Side-chain replacements in a nanobody against an antibiotic biosynthesis monooxygenase

The target was an antibiotic biosynthesis monooxygenase from Pseudomonadota.

Target sequence: MSAALKRPRRPRHPETDPEGGTMLGIIATLTIKPGTNAAFEETMGKLAAAVRAGEPGNKLYALHKTDDANVYVMLERYDDQAALDAHRASPHFKDLGRKLGDYLAARPQVQVMQEV

Starting nanobody, numbered sequentially along the chain: QVQLVESGGGLVQAGGSLRLACIASGRPSKLFAMAWFRQAPGKEREFVAAIFWLDGRTYYGESVKGRFTISRDNAKNTVYLQMNRLKPEDTAVYFCAATDVVTYTVTGPSDYDFWGQGTQVTVSS

Folding the sequences together gives this model.
């Protein structure tokens, strides 16, 4: 790599804009079958670890409890649409996503948002 | 492991109807969703309809909403596409697709791991 000071300039790139440009946020609400909490959390923990290890474009991937014991919220952030697409195509997402089907009581409810 | 075989395609006049069927075989652990896509010559594969296995909820592409109905028969591992009021622009190869992965998008071809070989639908004017 030549000099560290020479970064490619991209004038049309959002870097010249205010912070928050094109990053994506996701809220995913996951309703599980009663009594499957421990197995669900274990599977989600493995998925989160794989995301952190294998997806440089992911900036947040964290499962949260809610005041309903059968409802969880996943918070996610991605650099851009390409990073989100890579997440969806990844072997770890597909492998662990198959296992999640054993625990879900309903299809995930998902909101995709663009950071300002 | 999952094999999908489509049937029911053919030639039909504009305004007519066809019913496609897709039979799933093999030993899938648990299907999450099944869908129909179509591809006209020179165009990219277009989402037509999907059905979620867990709750039976359906989604439709805007160009077919109100005219096409996706349904399933769990006992026969079969998904159907009832196509009414067909138009020449519905002419395409129709593909059945399936996934056993929990996902929150079902309209992209990359959301599906298993694909049938396709069945031709031709709508004459």
């Amino acid at each position: 790599m030549s000099a560290a000071l020479k970064r490619p300039r991209r004038p049309r790139h959002p870097e010249t804009d205010p912070e928050g440009g094109t990053m994506l946020g996701i809220i995913a609400t996951l309703t599980i079958k009663p009594g499957t909490n421990a197995a669900f959390e274990e599977t989600m923990g493995k998925l989160a670890a794989a995301v952190r290890a294998g997806e440089p474009g992911n900036k947040l991937y964290a499962l949260h409890k809610t005041d309903d014991a059968n409802v969880y919220v996943m918070l996610e952030r991605y650099d851009d649409q390409a990073a989100l697409d890579a997440h969806r195509a990844s072997p770890h997402f597909k492998d662990l996503g198959r296992k999640l089907g054993d625990y879900l009581a309903a299809r995930p409810q998902v909101q995709v948002m663009q950071e300002v | 492991q999952v094999q999908l075989v489509e049937s029911g395609g053919g030639l039909v006049q504009a305004g007519g109807s066809l019913r496609l069927a897709c039979i799933a075989s093999g030993r899938p652990s648990k299907l999450f969703a099944m869908a129909w896509f179509r591809q006209a010559p020179g165009k990219e594969r277009e989402f037509v309809a999907a059905i979620f296995w867990l709750d039976g909820r359906t989604y439709y592409g805007e160009s077919v909403k109100g005219r096409f109905t996706i349904s399933r028969d769990n006992a026969k591992n079969t998904v159907y596409l009832q196509m009414n009021r067909l138009k020449p622009e519905d002419t395409a190869v129709y593909f059945c697709a399936a996934t056993d992965v929990v996902t929150y998008t079902v309209t992209g071809p990359s959301d599906y791991d298993f694909w049938g070989q396709g069945t031709q639908v031709t709508v004459s004017s």

All structures and binding outcomes here came from computer prediction, and none was measured in an experiment.

The first design was F52Y+V102E. In the starting binder, the initial reference, F52 in CDR2 lay against the target's R107. V102 in CDR3 made a backbone hydrogen bond to target G97 and nestled among L100, L104 and P108. Predicted affinity turned out lower. The model could not place the binder reliably. Putting a charge among nonpolar residues was a plausible cause, though F52Y may have contributed.

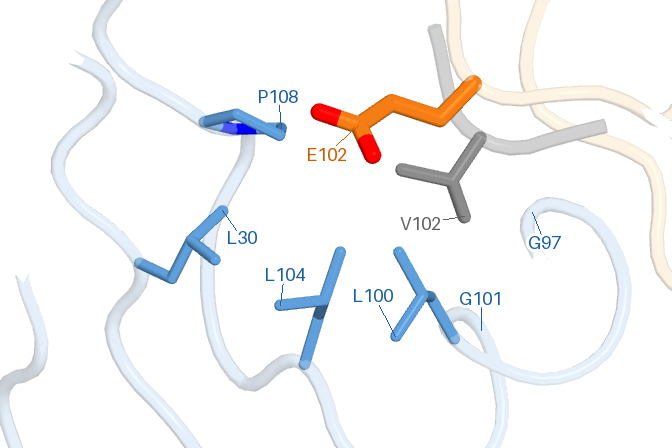
V102E near target G97, L100, L104 and P108, with the old side chain gray, the new one orange and target residues blue. Throughout, dashed lines are the polar contacts of just the one model drawn; a bond that most other predictions lack is treated as absent in the text.

Next came F52Y+D55K+S110T. Binder F52 and D55 both met target R107, D55 through a salt bridge, while S110 in CDR3 grazed target K94. Modelled affinity seemed lower than the reference's. Again no reliable arrangement emerged. Lysine could have turned an attraction to R107 into repulsion, but both designs so far also shared F52Y.

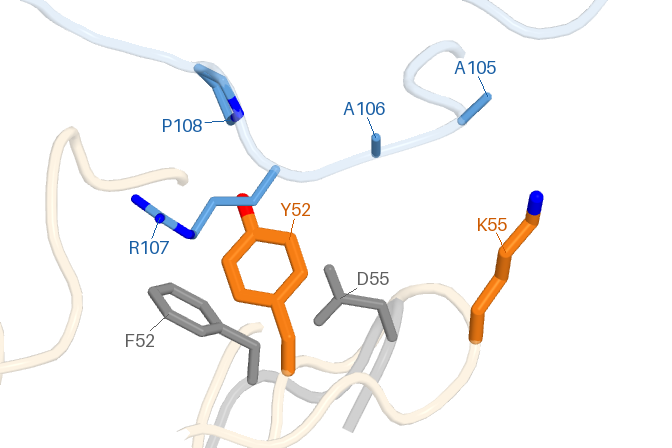
F52Y and D55K beside target A106, R107 and P108.

Y104D replaced a CDR3 tyrosine that rested on target V110. This binder showed a predicted gain in affinity and became the reference. The aspartate kept the V110 contact and formed a salt bridge with target R88, which likely explained the gain. Elsewhere, binder V101 reached target F93, and binder L54 lost touch with target L104.

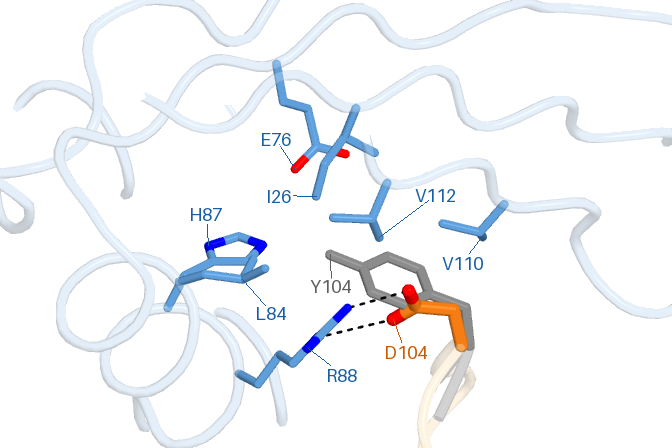
Y104D with target H87, R88 and V110.

T105V changed the neighboring CDR3 residue, which leaned on target R88. Per the model, it probably left affinity about the same, and it was not kept. The similarly shaped valine made the same contact, suggesting that threonine's hydroxyl mattered little.

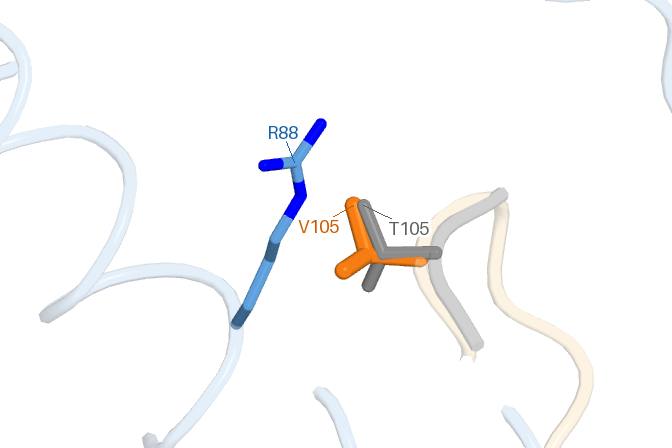
T105V beside target R88.

F52R replaced the binder's aromatic ring against target R107. It weakened predicted binding greatly, and the binder could no longer be positioned with confidence. A flat ring can lie favorably against arginine, so the replacement probably removed useful packing while bringing positive charges together.

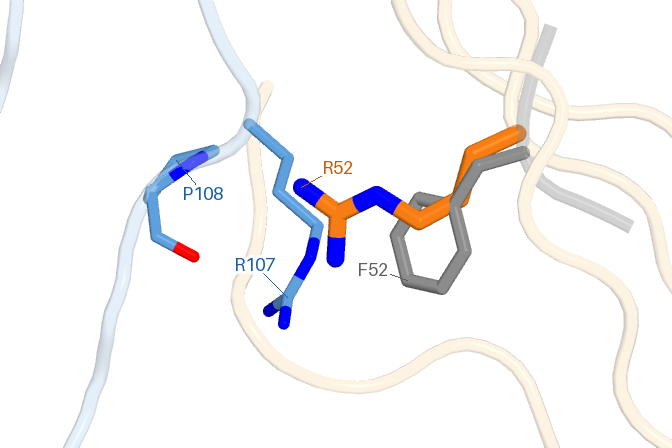
F52R near target R107 and P108.

R57E+Y59R altered CDR2, where R57 pressed against the like-charged target R107 and Y59 only brushed it. Computed affinity turned out higher, and the pair entered the reference. E57 still touched R107, and binder F32 now did too. Removing the repulsion at 57 may have helped, but R59 brought its own positive charge near R107, and neither replacement was tested alone.

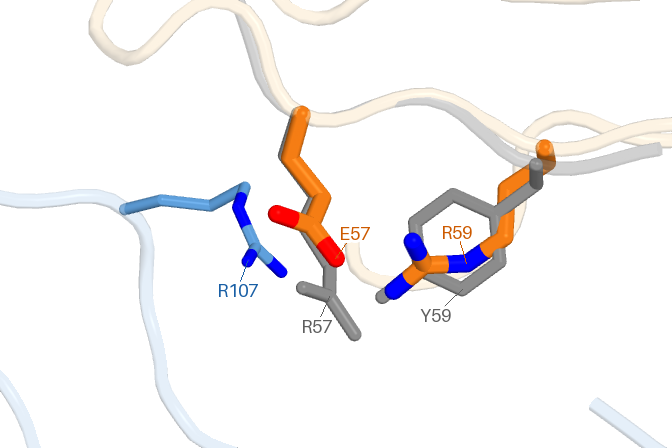
R57E and Y59R around target R107.

V102I enlarged the binder valine held between target L100, L104 and P108. The variant's predicted affinity appeared lower than the reference's. Isoleucine kept those contacts and the backbone bond, and added packing against target G97 and G101. The contacts did not explain the loss, though the space may have been too tight.

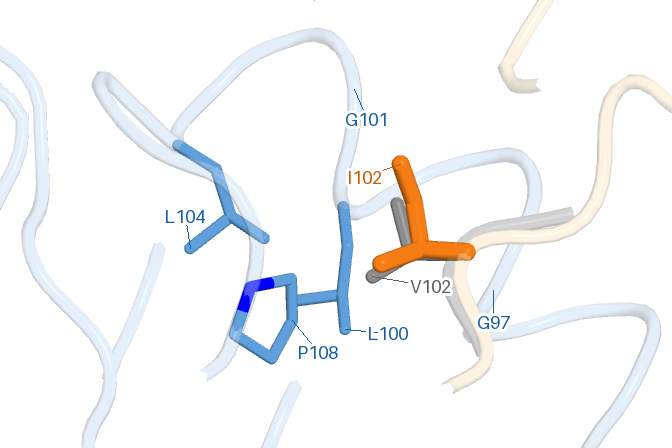
V102I among target G97, L100, G101, L104 and P108.

F52M+L54Y+V102I changed the binder residues touching target R107, A106 and the leucine-lined pocket, respectively. Compared with the reference, it showed a large predicted loss of affinity. M52 had no lasting contact, Y54 only skimmed target G101, and I102 lost target L104. Binder F32 came off P108, and D55 and E57 stopped packing against R107, although E57 gained a salt bridge to it. The fit seemed to have loosened broadly.

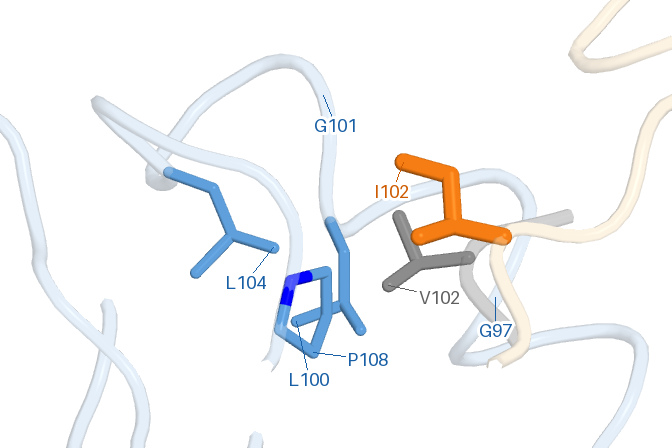
V102I with target G97, L100, L104 and P108.

In F52Q+T105N, the outgoing residues rested on target R107 and R88, respectively. Per the model, the pair probably lowered affinity sharply. Q52 still met R107, but N105 hardly reached R88, and binder F32 lost target P108. These polar amides may have packed less well than the ring and branched side chain they replaced.

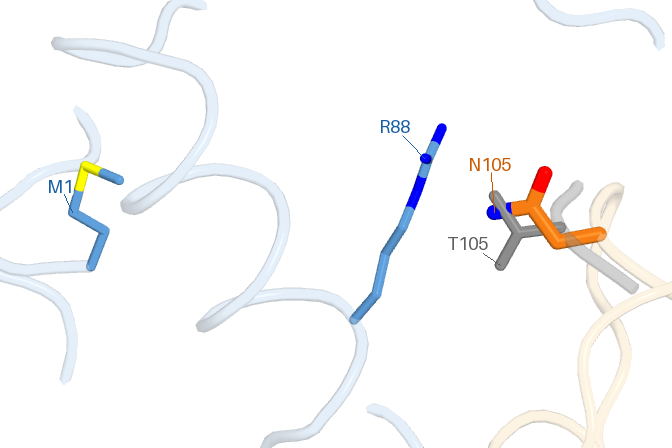
T105N near target M1 and R88.

G108Q added a side chain at a CDR3 position with no consistent target contact. It had essentially no effect on predicted binding and was not retained. Glutamine found no lasting partner either, presumably because the position lay outside the interface.

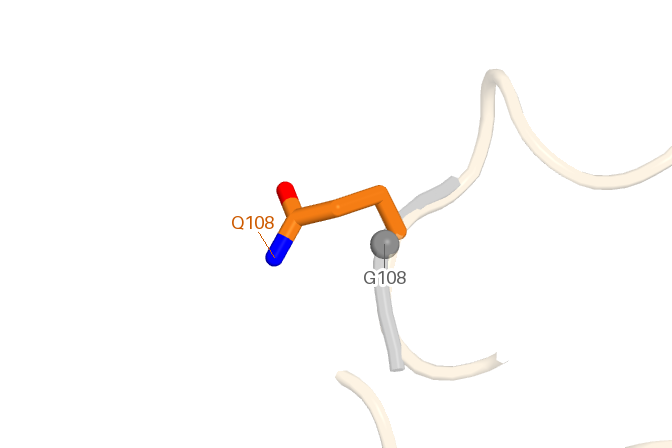
G108Q, with no target residue near enough to draw.

F32Y+D55Y replaced the CDR1 phenylalanine lying on target R107 and P108, along with the aspartate paired with R107. Predicted affinity turned out lower. Y32 kept only P108, while Y55 spread over target A105, A106 and R107. Binder L54 lost A106 and binder T105 lost R88. E57 took up a salt bridge with R107, apparently without making up for these changes.

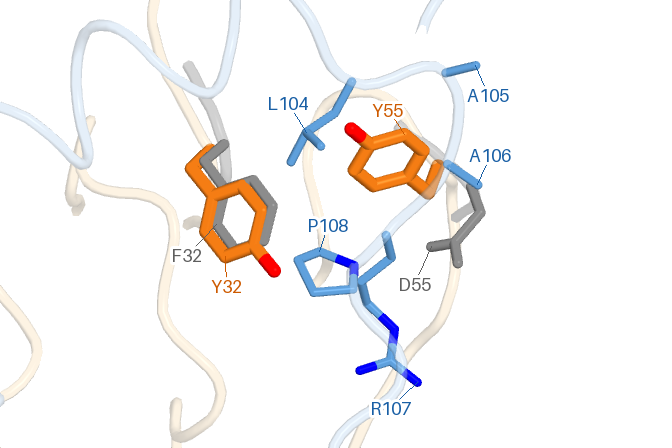
D55Y and F32Y along target A105, A106, R107 and P108.

D55Y+D113E changed the same aspartate and another in CDR3 that formed salt bridges with target K94 and R98. Modelled affinity seemed lower than the reference's. Y55 again covered target A105 through R107, with binder L54 losing A106 and E57 bridging to R107. E113 held only K94, and binder V102 added packing on target G97. Giving up either aspartate's original pairing could have been costly.

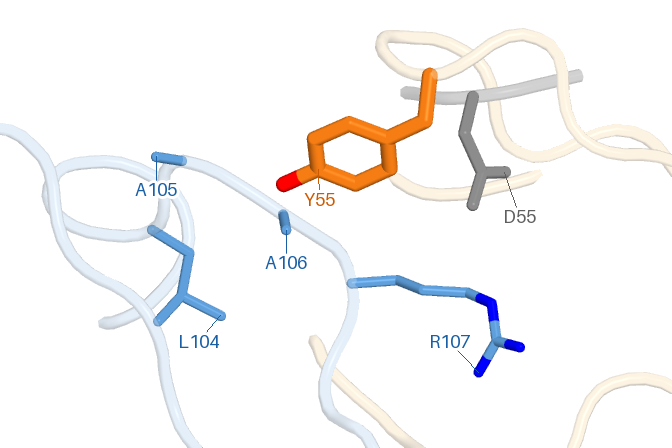
D55Y beside target A105, A106 and R107.

F52V+D104M removed the binder's ring against target R107 and its aspartate at target R88 and V110. This binder showed a steep drop in predicted affinity. It had no dependable placement, perhaps because valine was too short to stand in for the ring and methionine offered R88 no charge.

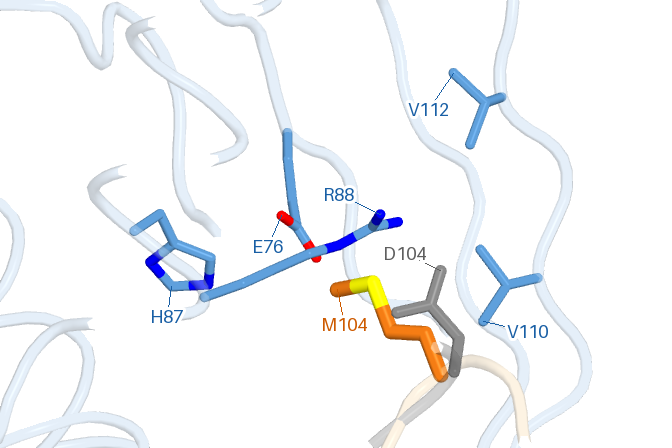
D104M near target H87, R88 and V110.

D55N+D100S neutralized binder aspartates in CDR2 and CDR3 that paired with target R107 and R98, respectively. Per the model, this probably lowered affinity a great deal. N55 lost steady contact, whereas S100 still touched R98 and hydrogen-bonded to it. E57 bridged to R107, but seemingly could not offset the lost charge pairs.

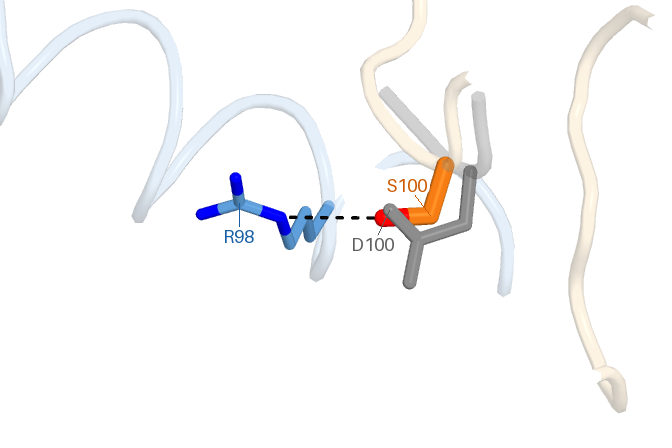
D100S beside target R98.

D55N+D100E+T105Y changed those same aspartates and the threonine against target R88. The combination weakened predicted binding severely. N55 scarcely reached R107, which paired with E57 instead, and E100 only grazed target G97 and R98. Y105 touched target R88, F93 and V110, but that wider footprint evidently did not compensate.

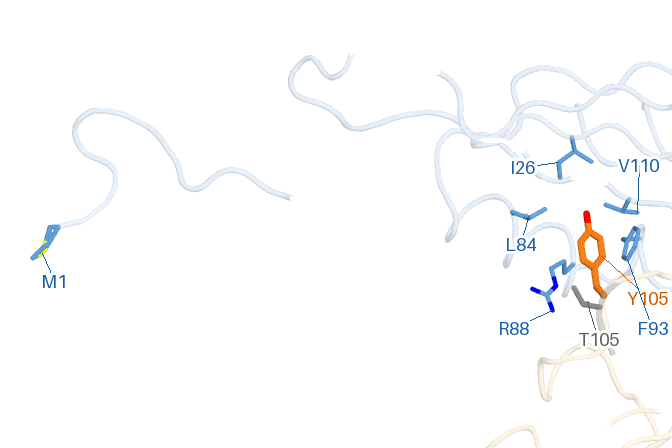
T105Y among target R88, F93 and V110.

L54E+E57Y+V102M replaced binder residues touching target A106, R107 and the leucine-lined pocket, respectively. Computed affinity turned out much lower. E54 made only glancing contacts, Y57 stayed against R107, and M102 reached further, to target L30. Binder F32 and R59 moved away from R107, binder T103 lost target F93, and binder K30 approached the like-charged target K33. The longer methionine might have shifted the binder, though no single cause could be isolated.

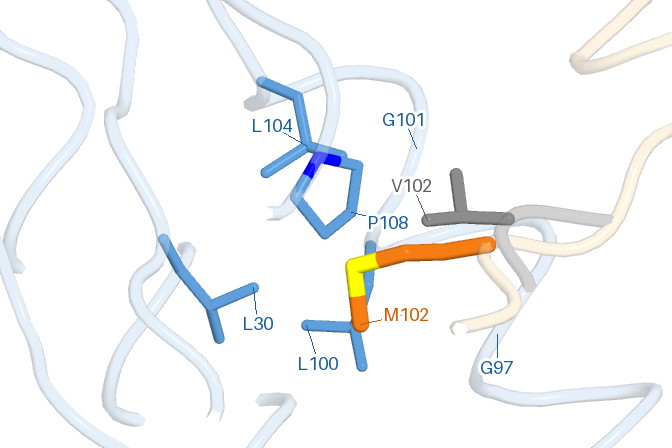
V102M with target L30, G97, L100, L104 and P108.

P28T+D100Y+T105V changed a CDR1 proline with no steady target contact, the aspartate paired with target R98, and the threonine on target R88. Predicted affinity appeared higher than the reference's, and all three replacements were carried forward. T28 made no lasting contact, Y100 lay against R98, and V105 touched target A3 as well as R88. Binder D113 lost its bridge to K94. Tyrosine packing on arginine may have outweighed the lost salt bridges. T105V alone had been neutral earlier, but the credit here could not be assigned.

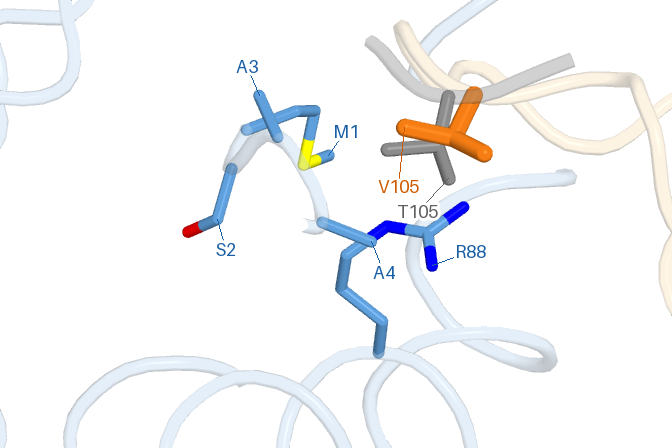
T105V near target A3 and R88.

V102I was then tried on this reference, where the valine touched target G97, L100, L104 and P108. The binder showed a predicted loss of affinity. Isoleucine added target G101, while binder V101 lost G97, which hinted that the extra bulk disturbed its neighbor.

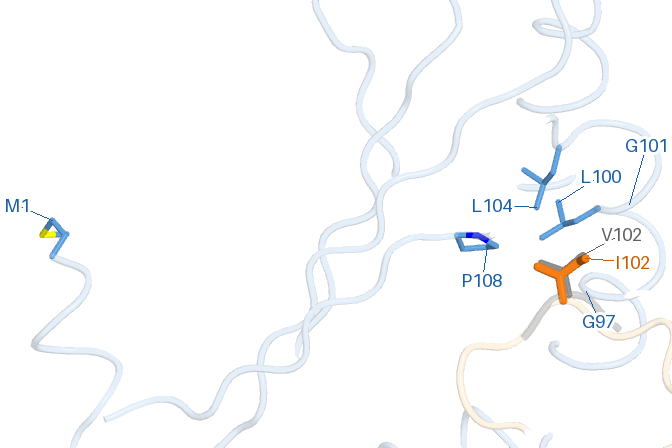
V102I amid target G97, L100, G101, L104 and P108.

The best design overall was P28T+R57E+Y59R+D100Y+Y104D+T105V. Its predicted binding was far better than the starting nanobody's, with moderate confidence in the modelled interface.

Final sequence: QVQLVESGGGLVQAGGSLRLACIASGRTSKLFAMAWFRQAPGKEREFVAAIFWLDGETRYGESVKGRFTISRDNAKNTVYLQMNRLKPEDTAVYFCAATYVVTDVVTGPSDYDFWGQGTQVTVSS

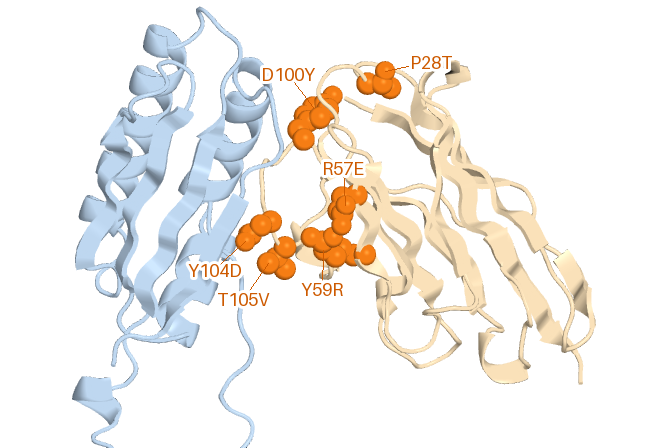
The final complex, with the target pale blue, the binder pale orange and side chains that differ from the start as orange spheres.

Around target R107, the predictions favored an aromatic and acidic setting: binder F32, F52, D55 and E57, with L54 on nearby A106. Every design that replaced F52 or D55 fared worse, although only F52R was tested alone. Against target G97, L100, L104 and P108, they favored a compact valine at binder position 102, where even isoleucine was worse.

At target R98, the favored design used binder V101, the ring of Y100 and the charge of D113. Aspartate was preferred to tyrosine at binder position 104, though in the final model it touched target S2, A3 and V110 and hydrogen-bonded to the A3 backbone instead of pairing with R88. A small branched residue at binder position 105 suited target R88. Overall, the predictions argued against putting a positive charge at binder position 52, giving up D55, or enlarging V102 for the sake of extra contacts.